Redesigning an antibody Fv against a RelE/ParE family toxin

The target, a type II toxin-antitoxin system RelE/ParE family toxin from Enterobacterales (possibly a single domain): MFLVIRISWEEIAQTDREQIYLYFFERAGLLLADTMDTKFSEMAELLKVSPYAGIKARNSPDERYRKLVVPHFPFIMLYRYDEDIENIKILRILHISLSPSACEGLFLYIDVVTVWTFLF

The starting antibody Fv: VH: EVQLVQSGAEVKKPGSSVKVSCKASGGIFNKYSFSWVRQAPGQGLEWMGAIIPKYDTANYAQKFQGRVTITADESTSTAYMELSSLRSEDTAVYYCARSRAYQPYLEYWGQGTLVTVSS VL: NFMLTQPHSVSESPGKTVTISCTRSSGDTGQLIVQWYQQRPGSAPTTVIYENDDRPSGVPDRFSGSIDSSSNSASLTISGLKTEDEADYYCQSKDYSTLNIVFGGGTKLTVL

A model of the two together, with the target as the first chain:
């Protein structure tokens, strides 16, 4: 058992979770909202044993920044793996339609309408 | 300057065991994972398992669970693979390979060790 | 573990382009991340592509890799084929449900 990698969430990443949950709860109901939020938590737990399960985030400050596609949902989890201190920080949960080259904009461009359109 | 130097070829009888060594140089031994991969004559590559020496933790392919033991000795910068209850189908070249811990990318490979199992 | 399926052999003439496929078996296995290894007869494998499309230092840029998520597959493309490219090629990925490394069956490239 690999016990050493710690995981934490940036405040804005927790806000992303809450906004996604609320959006899908209001439009598609409790089951879908719970399923997606559970999947985000499961993917975060995966990173504790597989920090390289995501791919390098292009146009990021350095190679510590990676993105993990959430299976069956149109979201990515942007995270940073600090190998030297064995720490993972979840930075954002973003809609997959956002351009990888627009990393600065990823934090501002989760469009509730766009997410709705992809799901429905 | 990264080198993985493996022990020499071995001839074994069915039912015996073999232990292959892999001495690593270049870098800090405990920052890496060491995989063992075998290749039977004319066949493809088959992953057997890996160890992260810092945590003394090995993970094995299901096919080899119970027959393979992978260990490491930090003081000598050497990884080991021991395969027991040898059968003729275990005749293969056995490679060690190094990656950064948790990385799936097998960046450096040893020269291979031929193990022949015959009666 | 999932399986990775490669063609048994491919061939092409010097100067031409060849593509070797690697298809992952179905299942909820997450993002496909593939490495490619070249193995010449009598030698240990060496890496030609890692993390889908990155080349190690010293690997010519005529080697390229790609992913097609819709078909759950990866491809190694070698342009400007040279006779020295004749080798066996293996794709490899990791099954994150078991933490096992998985190899494809290998592809023999013949340069005619």
């Amino acid at each position: 058992m690999f016990l050493v990698i710690r995981i934490s969430w940036e405040e804005i990443a927790q806000t992303d979770r809450e906004q996604i949950y609320l959006y899908f709860f209001e439009r598609a109901g409790l089951l879908l909202a719970d399923t997606m939020d559970t999947k985000f938590s499961e993917m975060a737990e995966l990173l504790k044993v597989s920090p390289y399960a995501g791919i390098k985030a292009r146009n990021s400050p350095d190679e510590r920044y990676r993105k993990l596609v959430v299976p069956h949902f149109p979201f990515i989890m942007l995270y940073r793996y600090d190998e030297d201190i064995e720490n993972i920080k979840i930075l954002r949960i973003l809609h997959i339609s956002l351009s990888p080259s627009a990393c600065e904009g990823l934090f501002l461009y989760i469009d509730v309408v766009t997410v709705w359109t992809f799901l429905f | 300057e990264v080198q993985l130097v493996q022990s020499g070829a071995e001839v074994k009888k069915p039912g015996s065991s073999v232990k292959v060594s892999c001495k690593a140089s270049g870098g800090i031994f405990n920052k890496y994972s060491f995989s063992w991969v075998r290749q039977a004559p004319g066949q493809g590559l088959e992953w057997m398992g890996a160890i992260i020496p810092k945590y003394d933790t090995a993970n094995y392919a299901q096919k080899f669970q119970g027959r393979v033991t992978i260990t490491a000795d930090e003081s000598t910068s050497t990884a080991y693979m021991e395969l027991s209850s040898l059968r003729s189908e275990d005749t293969a070249v056995y490679y060690c390979a190094r990656s950064r811990a948790y990385q799936p990318y097998l960046e450096y490979w040893g020269q291979g060790t031929l193990v022949t199992v015959s009666s | 573990n999932f399986m990775l399926t490669q063609p048994h052999s491919v061939s092409e003439s010097p100067g031409k382009t060849v593509t070797i496929s690697c298809t992952r078996s179905s299942g909820d296995t997450g993002q496909l991340i593939v490495q490619w290894y070249q193995q010449r007869p009598g030698s240990a494998p060496t890496t030609v592509i890692y993390e889908n499309d990155d080349r190690p230092s010293g690997v010519p840029d005529r080697f390229s890799g790609s992913i097609d998520s819709s078909s759950n597959s990866a491809s190694l493309t070698i342009s400007g084929l040279k006779t020295e490219d004749e080798a066996d090629y293996y794709c490899q990925s990791k099954d994150y449900s078991t933490l096992n490394i998985v190899f494809g069956g290998g592809t023999k490239l013949t340069v005619l």

The site included a largely hydrophobic stretch from target Leu46 to Ile55, along with Ile5, Pro71 and His72. The heavy chain faced acidic target Glu83 and Glu86, while the light chain faced basic Lys56, Arg58 and Arg66. Numbering is sequential along each chain. All structures and effects on binding were computed, and nothing was measured in the laboratory.

Round 1. Heavy-chain Arg100Asn + light-chain Asp28Leu + light-chain Leu99Val was predicted to impair binding severely. Arg100 had formed a salt bridge with target Glu83, Asp28 had hydrogen-bonded to target His72, and Leu99 had rested against target Val49. The variant could not be placed reliably on the toxin. Losing charged partners plausibly hurt, but no single swap could be blamed, and the starting design remained the current lead.

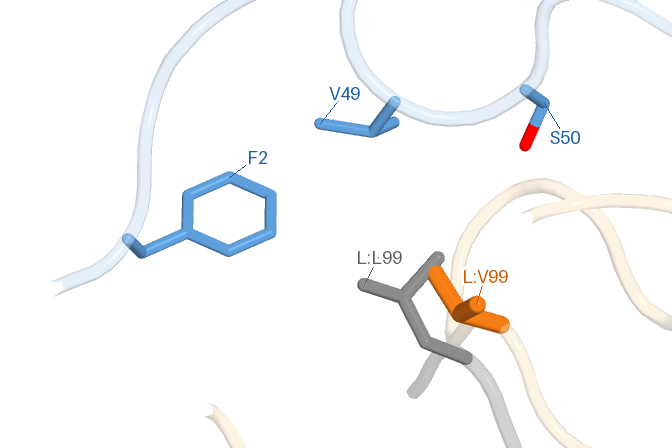
Light-chain Leu99Val near target Phe2, Val49 and Ser50, with the old side chain in gray, the new in orange and target residues in blue. Only one of the repeated predictions is pictured each time, with dashes for its possible hydrogen bonds; the text counts only contacts that most of the models share.

Round 2. With heavy-chain Tyr55His, computed binding went up. In CDR-H2, the smaller ring lay against target Val4 and hydrogen-bonded to target Glu86, just as tyrosine had, so the contacts did not explain the gain. His55 was carried forward.

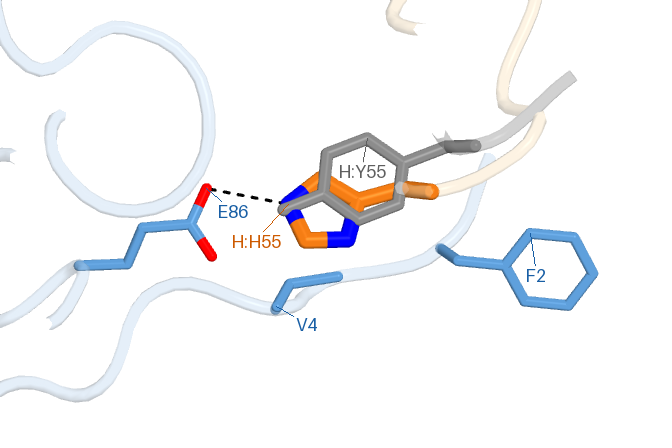
Heavy-chain Tyr55His beside target Phe2, Val4 and Glu86.

Round 3. Heavy-chain Arg100Val + Ala101Val + Tyr102Arg had a strongly negative predicted effect. In CDR-H3, Val100 lost the salt bridge to target Glu83, and Val101, like alanine, only grazed the toxin. Arg102 kept target Ile5 and Pro51 and paired with Glu86, but gave up Tyr52. The new ion pair probably could not repay the loss of the old one and of aromatic packing, although the swaps were not separated. All were discarded.

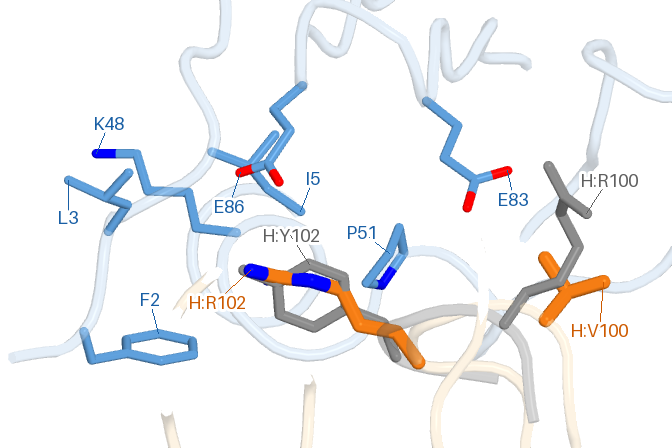
Heavy-chain Tyr102Arg and Arg100Val with target residues including Ile5, Pro51, Glu83 and Glu86.

Round 4. Heavy-chain His55Phe + heavy-chain Thr57Leu + light-chain Tyr96Val sent computed binding sharply down. No dependable model of the complex emerged. Phenylalanine could not supply His55's hydrogen bond to target Glu86, while Thr57 had only brushed target Phe2. Tyr96, in CDR-L3, had covered target Leu46, Ser50 and Ala53 and hydrogen-bonded to the Tyr52 backbone. Lost polarity or reach may have contributed, and the current lead stood.

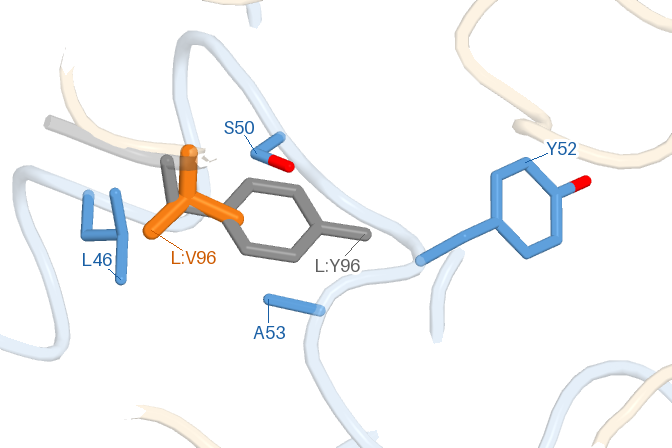
Light-chain Tyr96Val near target Leu46, Ser50, Tyr52 and Ala53.

Round 5. Light-chain Thr29Asp left computed binding essentially unchanged. This CDR-L1 threonine had no persistent partner, whereas aspartate met target Pro71 and hydrogen-bonded to His72. The cost of stripping water from a carboxylate may have offset that bond. The swap was not kept.

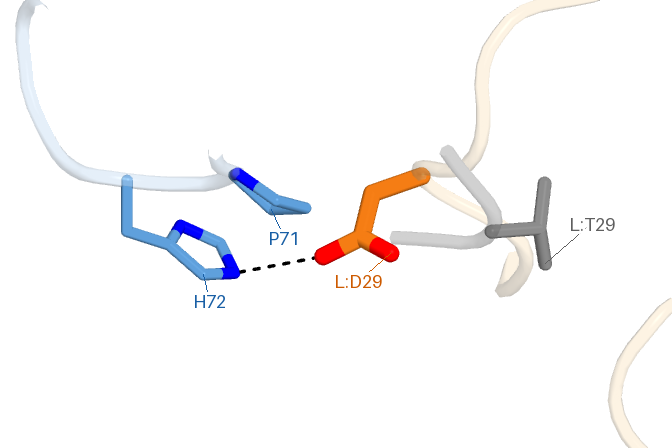
Light-chain Thr29Asp beside target Pro71 and His72.

Round 6. Heavy-chain Tyr102Val + light-chain Ile33Asn + light-chain Lys94Thr was predicted to impair binding greatly. Val102 retained target Pro51 and reached Leu3, but lost Ile5 and Tyr52. Asn33 set a polar amide against target Ile55 in place of a hydrocarbon, and Thr94 lost lysine's faint contact with target Val49 and Ser50. Heavy-chain Lys31 also lost its salt bridge to target Asp84. Poorer hydrophobic matching was a plausible shared cause, and the set was dropped.

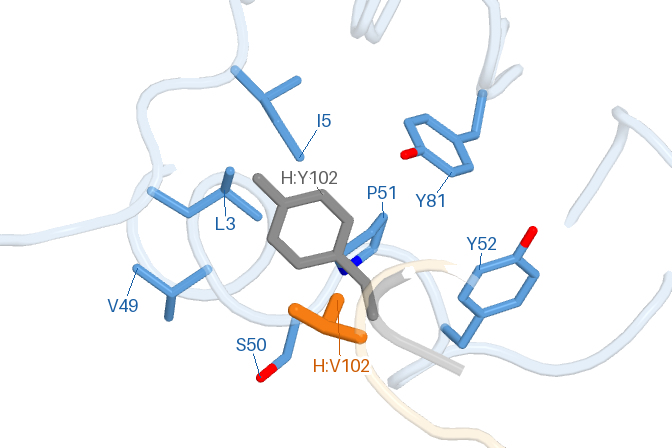
Heavy-chain Tyr102Val with target residues including Leu3, Ile5, Pro51 and Tyr52.

Round 7. For light-chain Gly30Leu, the predicted effect was positive. Glycine in CDR-L1 had scarcely reached target Pro71, whereas leucine settled against both Pro71 and Leu46. Covering this nonpolar surface probably supplied the gain, and the variant became the current lead.

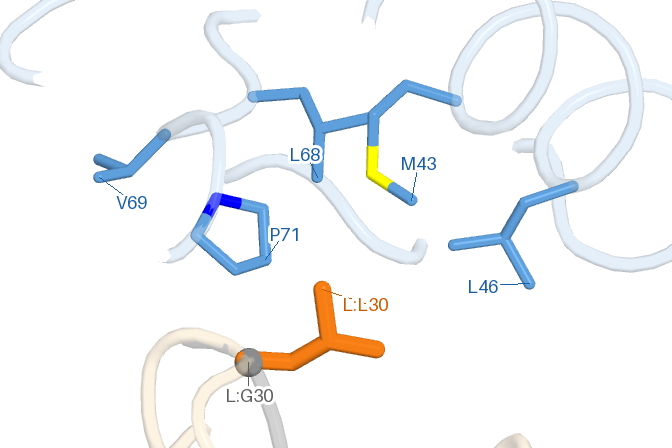
Light-chain Gly30Leu among target Met43, Leu46, Leu68, Val69 and Pro71.

Round 8. Light-chain Thr29Asp, now next to Leu30, had a neutral predicted effect. Threonine already lay against target Pro71 and His72, and aspartate added a hydrogen bond to His72. Elsewhere, heavy-chain Thr57 parted from target Phe2 and light-chain Gln31 from target Ile55, perhaps cancelling any benefit. Thr29 stayed.

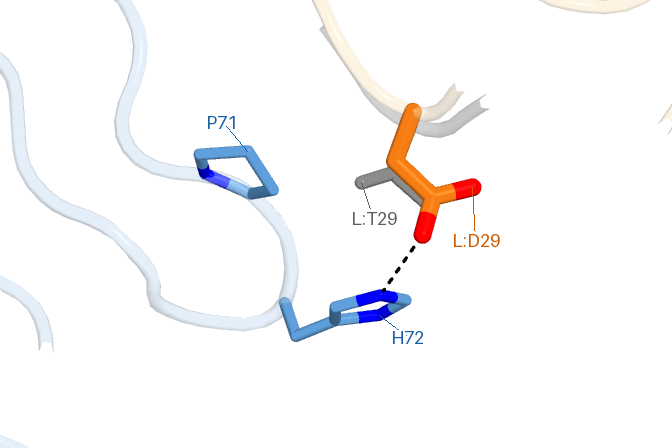
Light-chain Thr29Asp with target Pro71 and His72.

Round 9. Heavy-chain Gln103Asn + light-chain Lys94Glu + light-chain Leu99Asn was predicted to improve binding. Asn103 kept glutamine's contact with target Tyr52. In CDR-L3, Glu94 only skimmed target Ser50, while Asn99 traded packing against target Met1 and Val49 for a hydrogen bond to Ser50. Light-chain Glu51 gained a salt bridge to target Lys56, and heavy-chain His55 left target Val4. The new polar interactions may have helped, but no swap could be credited alone. All three entered the current lead.

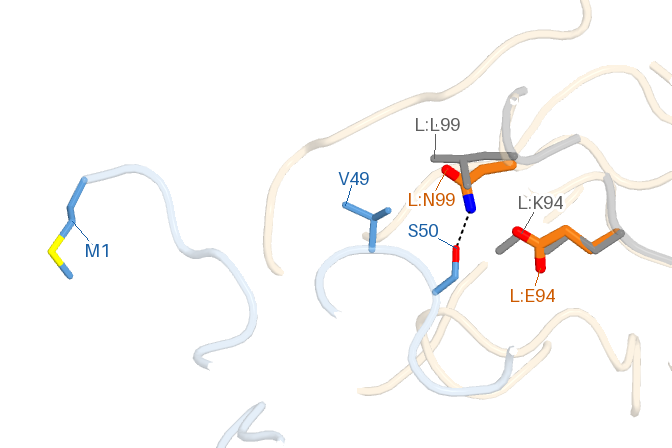
Light-chain Leu99Asn and Lys94Glu near target Met1, Val49 and Ser50.

Round 10. After light-chain Asp53Glu, computed binding held about level. Either acid formed a salt bridge from CDR-L2 to target Arg58, suggesting that this pairing tolerated the extra length. Asp53 was retained.

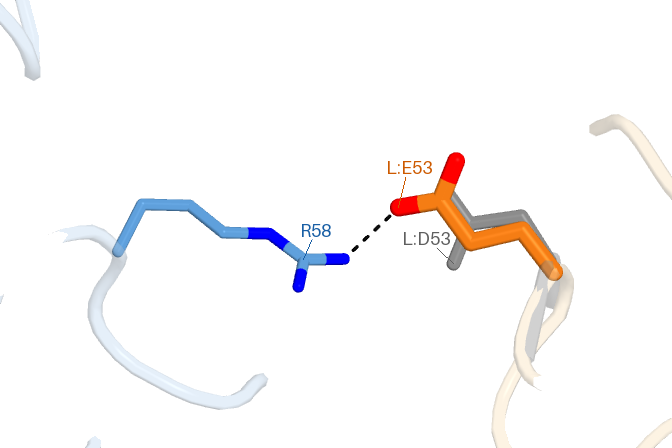
Light-chain Asp53Glu beside target Arg58.

Round 11. Heavy-chain His55Tyr + heavy-chain Asn103Gln + light-chain Thr29Glu made no clear difference to predicted binding. The restored Tyr55 still hydrogen-bonded to target Glu86, though without histidine's contact with Leu3, and Gln103 still met target Tyr52. Glu29 gained a hydrogen bond to target His72, while light-chain Glu51 lost its bridge to target Lys56. Gains and losses may have balanced, or histidine's earlier advantage may have depended on its surroundings. The current lead was unchanged.

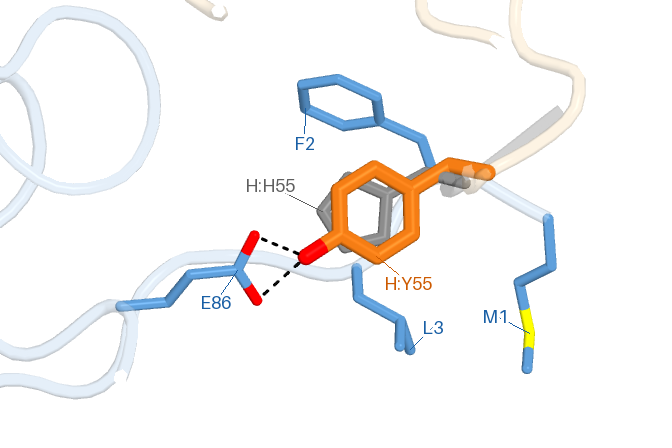
Heavy-chain His55Tyr near target Met1, Phe2, Leu3 and Glu86.

Round 12. Heavy-chain Tyr102Phe was predicted to leave binding much the same. Phenylalanine preserved the packing against target Ile5, Pro51 and Tyr52, implying that the ring did the work and the hydroxyl was dispensable. The current lead kept tyrosine.

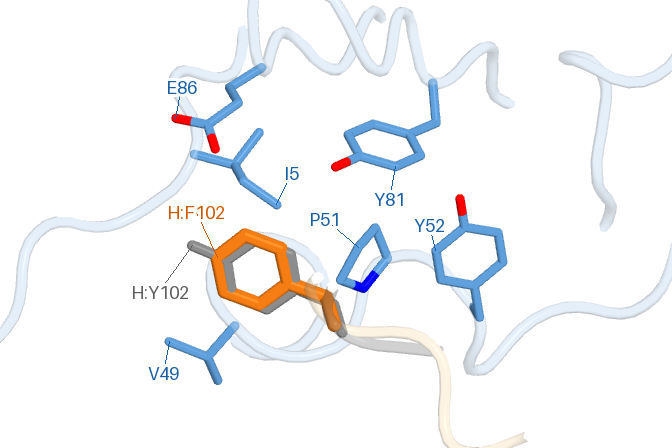
Heavy-chain Tyr102Phe with target residues including Ile5, Pro51 and Tyr52.

Round 13. The predicted effect of light-chain Tyr96Gln was negligible. Glutamine kept target Ala53 and exchanged Ser50 for Leu46, while light-chain Asn99 gained a hydrogen bond to the backbone of target Val49. A long polar side chain apparently could stand in for the aromatic ring here. The swap was not adopted.

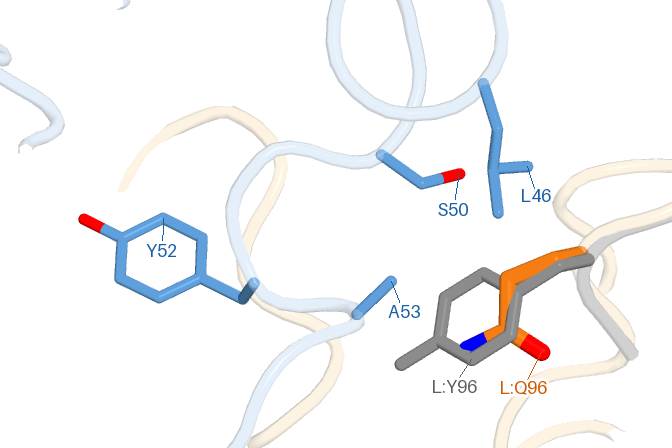
Light-chain Tyr96Gln near target Leu46, Ser50, Tyr52 and Ala53.

Round 14. Light-chain Leu30Ile hardly moved computed binding. Isoleucine kept target Leu46 and Pro71 and added Met43, but heavy-chain Lys54 lost its salt bridge to target Glu86. Either branched hydrocarbon seemed to suit this patch, and Leu30 remained.

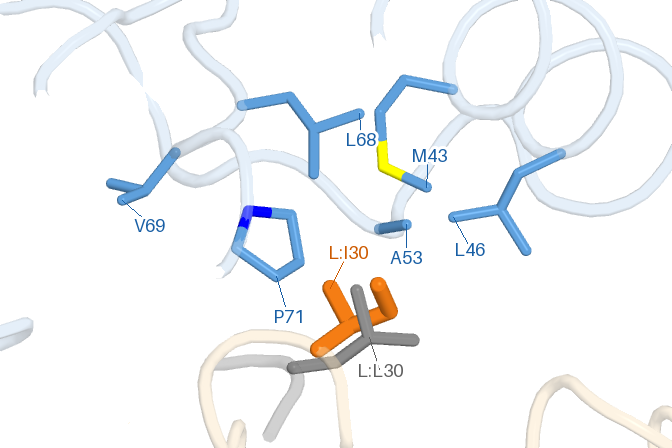
Light-chain Leu30Ile with target residues including Met43, Leu46 and Pro71.

Round 15. With heavy-chain Ala58Thr, predicted binding stayed about the same. Neither side chain at this CDR-H2 position made lasting contact with the toxin, which probably explained the indifference. Alanine was kept.

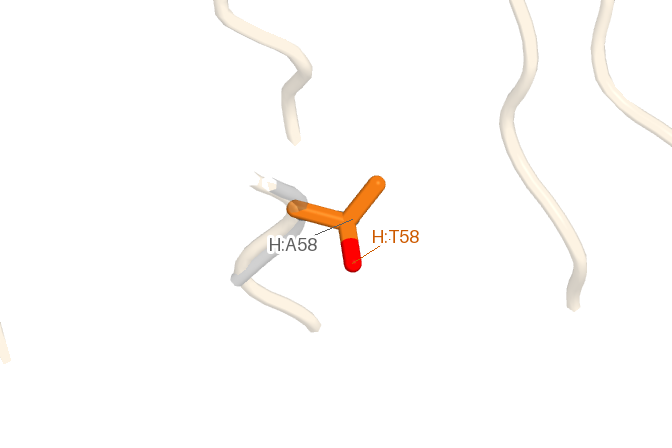
Heavy-chain Ala58Thr, with no target residue near enough to be drawn.

The best design overall came from round 9, and its predicted binding was far better than that of the starting Fv. It carried heavy-chain Tyr55His + Gln103Asn and light-chain Gly30Leu + Lys94Glu + Leu99Asn, and its interface was modelled with confidence.

Its sequence: VH: EVQLVQSGAEVKKPGSSVKVSCKASGGIFNKYSFSWVRQAPGQGLEWMGAIIPKHDTANYAQKFQGRVTITADESTSTAYMELSSLRSEDTAVYYCARSRAYNPYLEYWGQGTLVTVSS VL: NFMLTQPHSVSESPGKTVTISCTRSSGDTLQLIVQWYQQRPGSAPTTVIYENDDRPSGVPDRFSGSIDSSSNSASLTISGLKTEDEADYYCQSEDYSTNNIVFGGGTKLTVL

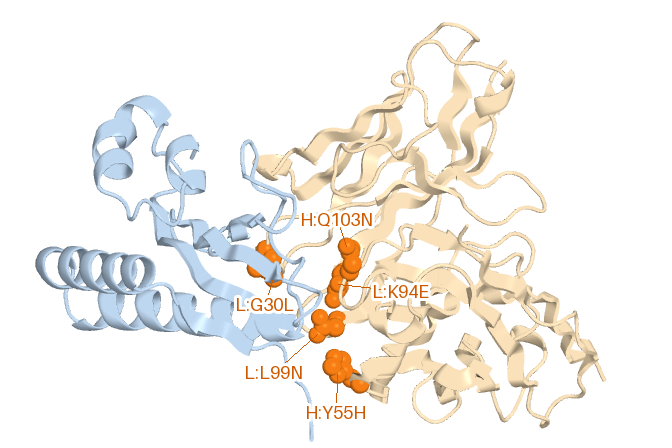
The whole final complex, with the target in pale blue, the binder in pale orange and side chains that differ from the start as orange spheres.

The predictions favored a binder that matched the toxin's nonpolar surfaces. That meant an aromatic ring at heavy-chain 102 against target Ile5, Pro51 and Tyr52, and leucine or isoleucine at light-chain 30 against target Leu46 and Pro71. Light-chain Ile33 covered target Ile55, and light-chain 96 accepted tyrosine or glutamine against target Ala53.

They also favored complementary charge. Heavy-chain Lys31, Lys54 and Arg100 met target Asp84, Glu86 and Glu83, respectively, while acids at light-chain 51, 53 and 54 faced the target's basic patch of Lys56, Arg58 and Arg66. Most of these pairs were never tested singly. Hydrogen bonds came from heavy-chain 55 (histidine, with tyrosine tolerated) to target Glu86, and from light-chain Asn99 to target Ser50.

The predictions argued against combinations that removed heavy-chain Arg100, put valine or arginine at heavy-chain 102, or stripped the polar groups from heavy-chain 55 and light-chain 96, although individual blame remained uncertain. An extra hydrogen bond from light-chain 29 to target His72 brought no net predicted gain.